The target was a site-specific DNA-methyltransferase (adenine-specific) from Actinomyces ruminicola, or possibly one domain of it: MANQAELGQFFTPTAVARIMADLVHLPASGTLRVLDPGAGSGMLSAAVVDRVRRERPDVQVSVTAVELDQRLWPVLADTLADCAAESGVRTSLVKSDFVQWALHTDERFDVVIQNPPYHKKGVSILVPVGGG

The starting binder was an antibody Fv: VH: QVQLVQSGAEVKKPGASVKVSCKASGYTSGDYYIHWVRQAPGQGLEWIGEFFIARSKTNYNEKFKSKATMTVDTSTNTAYMELSSLRSEDTAVYYCASSLANSSFGILEYWGQGTLVTVSS VL: DIQMTQSPSSLSASVGDRVTITCSASSSIEYLYWYQQKPGKAPKLLIYDATNLQSGVPSRFSGSGSGTDYTFTISSLQPEDIATYYCQQYNNGRYTFGQGTKVEIK

The site spanned a helical face from Ala77 to Ala85, strands around Thr31, Gln60 and Arg90, and nearby loops. VH met the helix and reached across the strands with CDR-H3, while VL sat around Thr31 and the stretch from Pro57 to Gln60. Binder residues are marked VH or VL here, unmarked residues are the target's, and numbering runs sequentially along each chain. Every structure and binding outcome described was computed rather than measured.

The first mutant combined VH Arg55→Asp, VL Tyr31→Pro and VL Asn91→His, and its predicted affinity was far lower than the starting design's. VH Arg55, in CDR-H2, had formed salt bridges with Asp78 and Asp82, so an aspartate there would probably be repelled. VL Tyr31 had hydrogen-bonded to Thr31, while VL Asn91 had only brushed Gln60. The mutant could not be placed reliably on the target, and the blame could not be divided among its mutations.

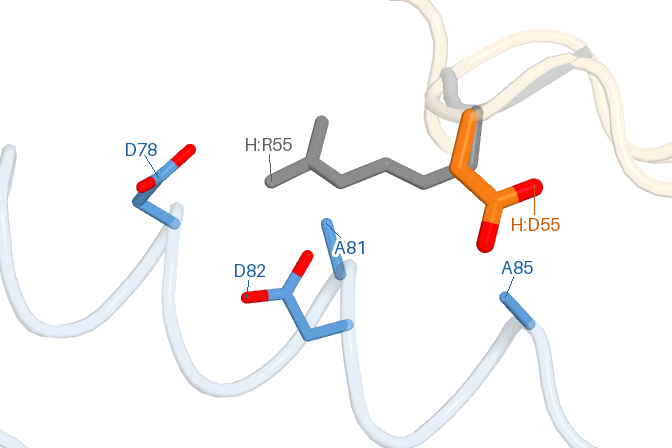
VH Arg55→Asp is overlaid on the earlier pose, with the old side chain in gray, the new one in orange, and the target's Asp78, Ala81, Asp82 and Ala85 in blue. Each close-up shows one of several predicted models, with close polar atoms joined by dashes; a bond that most other predictions lack is treated as absent in the text.

VH Phe52→Met, also in CDR-H2, was predicted to bind much worse. The ring had rested against Ala81, Ala84 and Ala85, and with methionine no dependable complex emerged. Clustered alanines make a shallow nonpolar surface, which may suit a broad, flat ring better than a flexible chain.

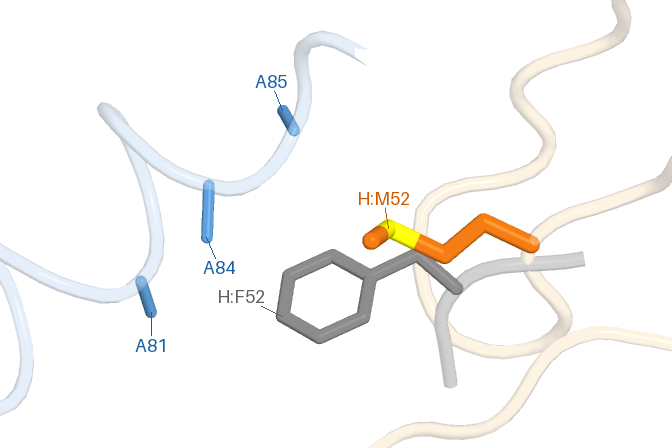
VH Phe52→Met is shown beside the target's Ala81, Ala84 and Ala85.

With VH Phe105→Thr, VL Asn91→Tyr and VL Arg94→Lys together, computed binding went down sharply. VH Phe105, in CDR-H3, had lain across Gln60 to Ser62 and Gly88 to Arg90, whereas the two CDR-L3 residues had made little or no contact. Threonine's small size was a plausible cause, but it was not tested alone, and the mutant's binding geometry was uncertain.

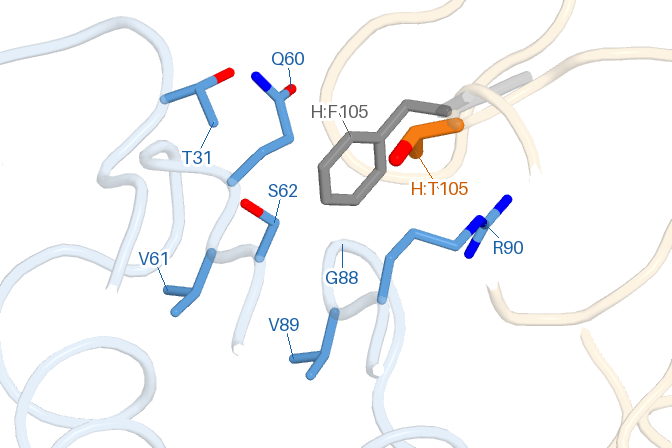
VH Phe105→Thr is overlaid on the earlier pose near the target's Gln60, Ser62 and Arg90.

VH Arg55→Pro was computed to be strongly unfavorable. Proline could supply neither the salt bridges to Asp78 and Asp82 nor arginine's hydrogen bond to the Asp78 backbone. It may also have distorted CDR-H2, though the modelled complex was too uncertain to tell.

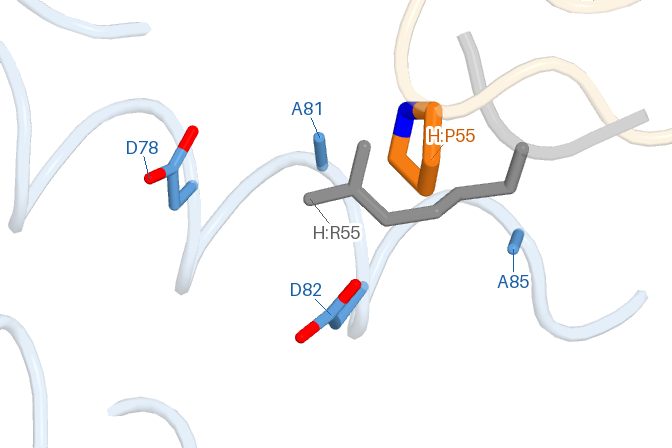
VH Arg55→Pro appears with the target's Asp78, Ala81, Asp82 and Ala85.

Predicted affinity was lower for VH Ala101→Pro. This CDR-H3 position made a backbone-to-backbone hydrogen bond with Thr91 both before and after the mutation, so the contacts did not explain the decline.

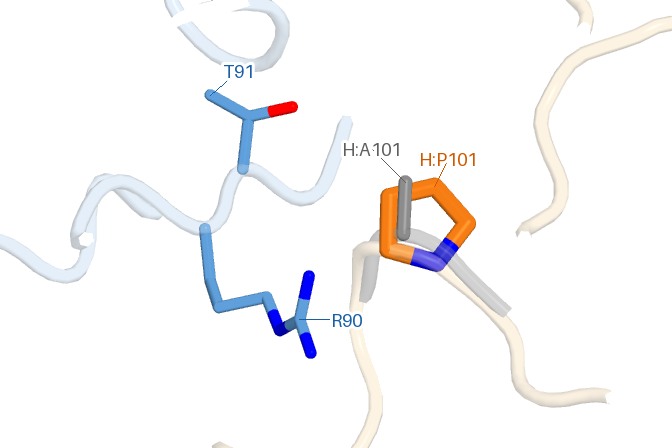
VH Ala101→Pro is shown next to the target's Arg90 and Thr91.

VL Glu30→Leu, in CDR-L1, was expected to reduce affinity greatly. The glutamate had formed a salt bridge with Arg33 and hydrogen bonds with the side chain and backbone of Thr31. Leucine's side chain offers neither charge nor hydrogen bonding, which may be why no convincing binding arrangement was found. The starting design remained the current lead.

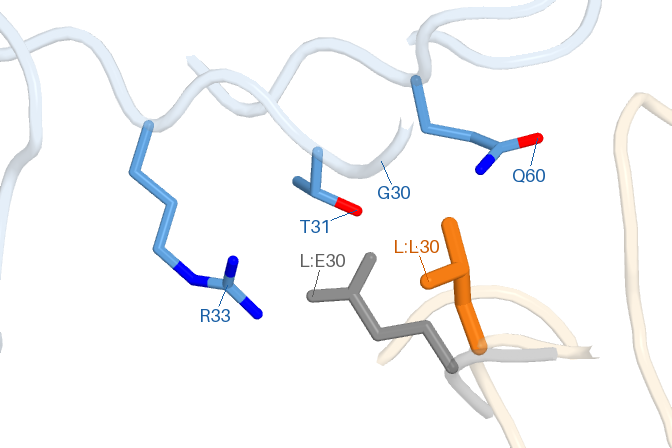
VL Glu30→Leu is drawn with the target's Gly30, Thr31 and Arg33.

VL Asn92→Ile, in CDR-L3, was predicted to bind better. The asparagine had hydrogen-bonded to Arg53 and the Pro57 backbone while resting against Asp58. Isoleucine gave up those bonds but lay along Asp58, Val59 and Gln60, keeping the bond from its own backbone to Gln60. VL Tyr31 also settled against Gln60. The broader packing apparently outweighed the lost polar contacts, and this mutant became the current lead.

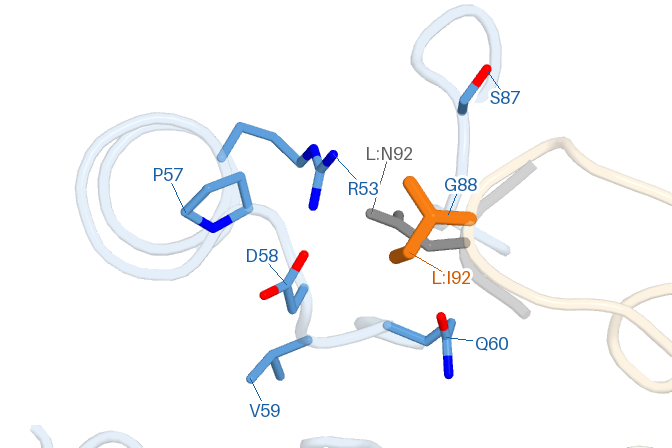
VL Asn92→Ile is shown among the target's Arg53, Pro57, Asp58, Val59 and Gln60.

On that background, computed binding went up with VH Arg55→Lys. Lysine retained the salt bridges to Asp78 and Asp82 and the contacts with Ala81 and Ala85. It lost the hydrogen bond to the Asp78 backbone but added close contact with Asp82, suggesting that a slimmer positive group fitted the acidic patch more comfortably. The current lead now carried both VH Lys55 and VL Ile92.

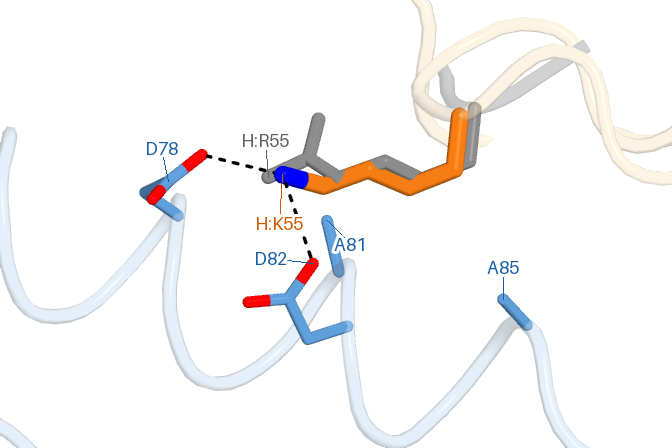
VH Arg55→Lys appears beside the target's Asp78, Ala81, Asp82 and Ala85.

The combination of VH Tyr33→Ser, VL Tyr31→Phe and VL Asn91→His had far lower predicted affinity than the current lead. VH Tyr33, in CDR-H1, had hydrogen-bonded to Arg90 and the Ala84 backbone, but serine made no lasting contact. VL Phe31 stayed against Gln60 without the bonds that tyrosine had by then made to Thr31 and Arg33, and VL His91 only grazed Asp58 and Gln60. Although new contacts appeared elsewhere, VH Phe52 left Ala81 and Ala84, and VL Ile92 lost its backbone bond to Gln60. No single mutation could be held responsible.

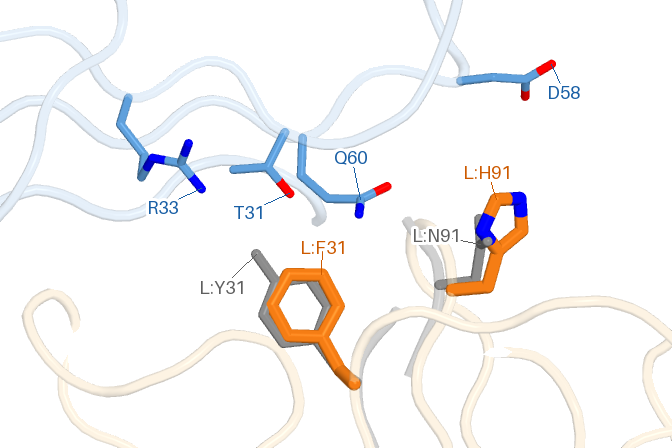
VL Tyr31→Phe and VL Asn91→His are shown with the target's Thr31, Arg33, Asp58 and Gln60.

VH Phe105→Met left predicted affinity about the same. Methionine covered the ring's footprint apart from Val89, so a long nonpolar chain seemed an adequate substitute here. Nearby, VL Tyr90 gained packing against Gly88 and VL Ile92 lost touch with Val59. The mutation was not carried forward.

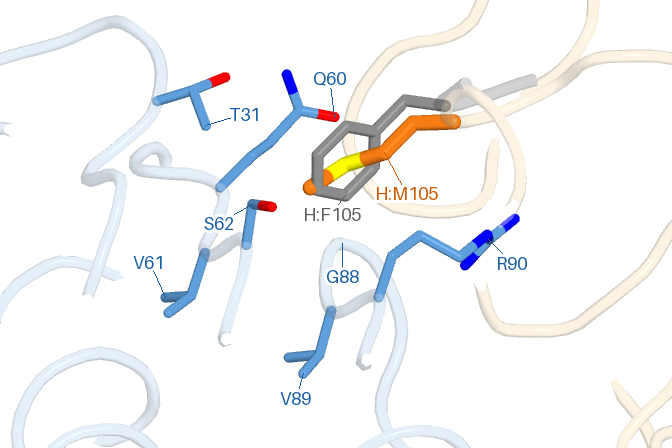
VH Phe105→Met is drawn against the target's Gln60 to Ser62 and Gly88 to Arg90.

VH Phe105→Tyr was predicted to bind far worse. It added only a hydroxyl to the ring spanning the strands, yet no trustworthy bound structure resulted. Perhaps the hydroxyl lacked room, or would have been buried without a hydrogen-bonding partner.

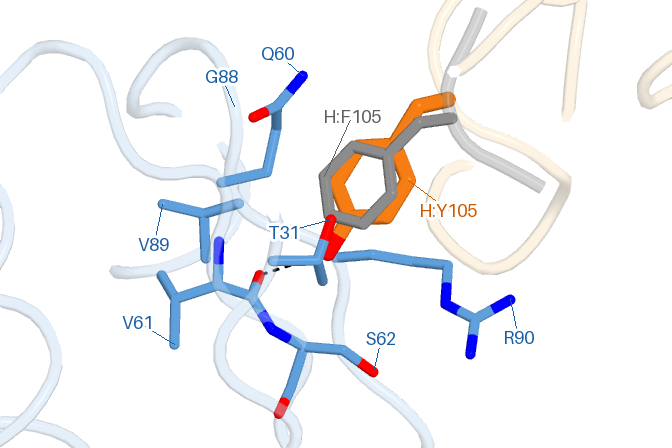
VH Phe105→Tyr is shown near the target's Thr31, Gln60, Ser62 and Arg90.

Computed binding went down steeply with VH Phe52→Leu. Of the alanines under the original ring, leucine reached only Ala85. VH Tyr33 also lost its hold on Ala84 and Arg90, and new contacts between VH Asn102 and Thr91 did not compensate. Together with the methionine result at this position, that suggested the helix needed the ring's shape as well as its nonpolar character.

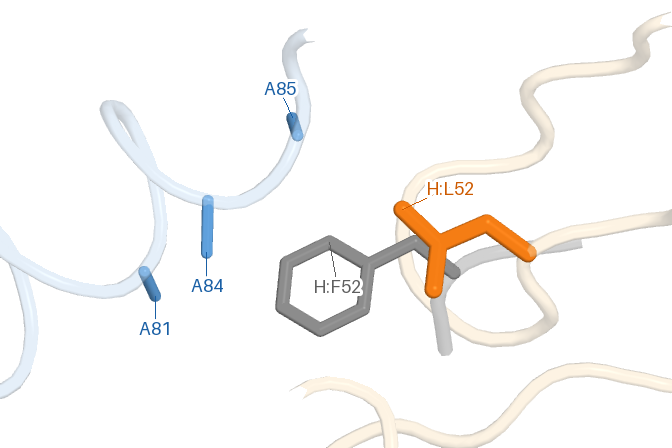
VH Phe52→Leu appears with the target's Ala81, Ala84 and Ala85.

VH Tyr33→Phe was computed to be roughly neutral. The hydrogen bonds to Ala84 and Arg90 disappeared along with the packing against Arg90, leaving a glancing contact with Ala84. In CDR-H3, the VH Ser103 backbone gained a bond to Arg90 while VH Asn102 lost one to Thr91. The tyrosine's bonds may have been worth less than they looked, and the current lead stayed unchanged.

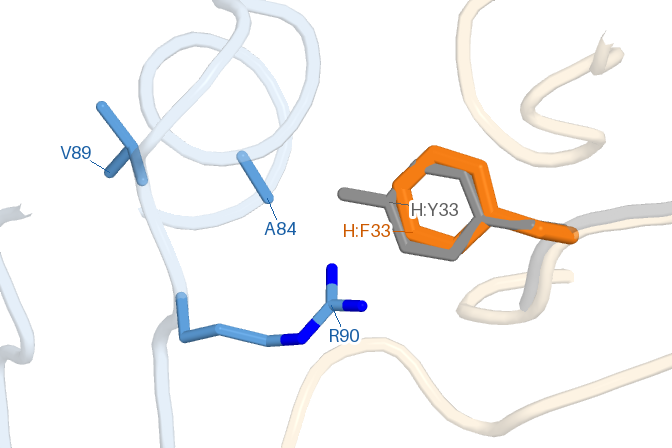
VH Tyr33→Phe is shown beside the target's Ala84, Val89 and Arg90.

A mutant carrying VH Lys55→His, VH Phe105→Trp and VL Glu30→Asn was expected to reduce affinity severely. Its placement on the target was unresolved, and each mutation offered a possible reason. Mostly neutral histidine would pair poorly with Asp78 and Asp82, tryptophan might crowd the strands, and asparagine could not form the salt bridge to Arg33.

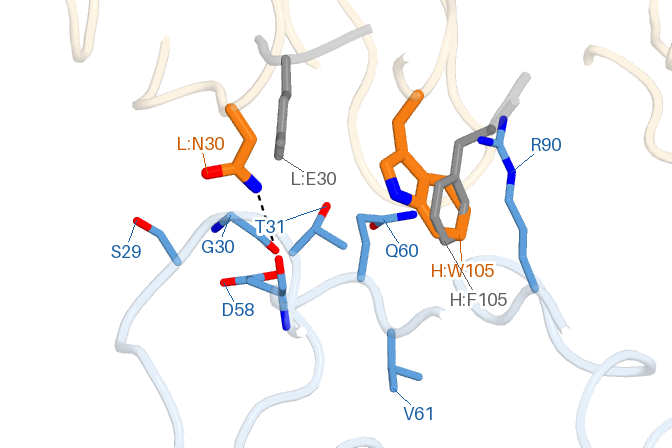
VH Phe105→Trp and VL Glu30→Asn are drawn with the target's Gly30, Thr31, Gln60 and Arg90.

With VH Asp31→Gln, VH Leu100→Pro and VL Tyr31→Asn together, predicted affinity was higher. In CDR-H1, VH Asp31 had only skimmed Ala81, whereas the longer, neutral glutamine rested against it and hydrogen-bonded to the Ala77 backbone. In CDR-H3, VH Pro100 made no steady contact where leucine had brushed Arg90. VL Asn31 hydrogen-bonded to Gln60, replacing tyrosine's packing there and its bonds to Thr31 and Arg33.

Around them, VH Tyr33 gained a bond to the Val89 backbone, VH Phe105 reached Thr31, and VL Ile92 reached Ser87. VL Glu30 lost its salt bridge and its bond to the Thr31 backbone, and VL Tyr90 left Gln60. The gain could be credited only to the set, which was kept.

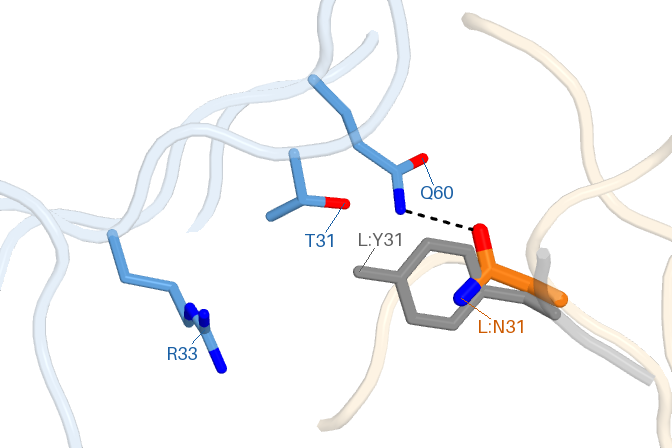
VL Tyr31→Asn is shown with the target's Thr31, Arg33 and Gln60.

The best design overall thus combined VH Asp31→Gln, VH Arg55→Lys, VH Leu100→Pro, VL Tyr31→Asn and VL Asn92→Ile. Its interface was modelled with confidence, and it was predicted to bind far better than the starting Fv.

Its sequence was: VH: QVQLVQSGAEVKKPGASVKVSCKASGYTSGQYYIHWVRQAPGQGLEWIGEFFIAKSKTNYNEKFKSKATMTVDTSTNTAYMELSSLRSEDTAVYYCASSPANSSFGILEYWGQGTLVTVSS VL: DIQMTQSPSSLSASVGDRVTITCSASSSIENLYWYQQKPGKAPKLLIYDATNLQSGVPSRFSGSGSGTDYTFTISSLQPEDIATYYCQQYNIGRYTFGQGTKVEIK

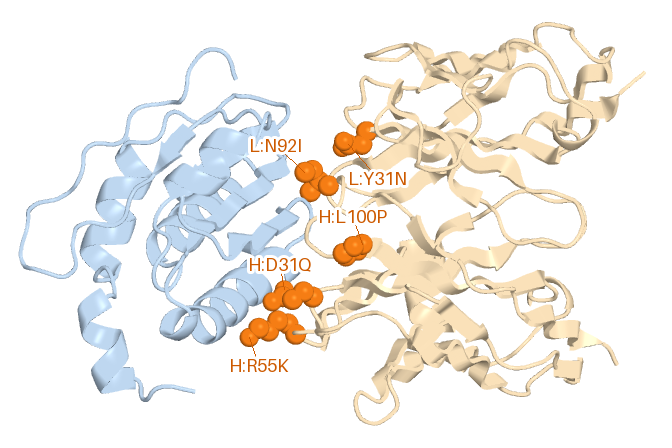
The whole final complex is shown with the target in pale blue, the binder in pale orange, and side chains that differ from the start as orange spheres.

On the target's helix, the predictions favored a flat ring at VH 52 over the alanines and a positive charge at VH 55 facing Asp78 and Asp82, with lysine ahead of arginine. VH 33 accepted either tyrosine or phenylalanine. Across the strands, they favored phenylalanine or methionine at VH 105 and nonpolar isoleucine at VL 92, with the CDR-H3 backbone bonded to Thr91. Neutral amides at VH 31 and VL 31 were favored as a package with VH Pro100.

The predictions argued against methionine or leucine at VH 52, proline at VH 55 or VH 101, and tyrosine at VH 105. They also favored keeping glutamate rather than leucine at VL 30, even though the best design did without its salt bridge.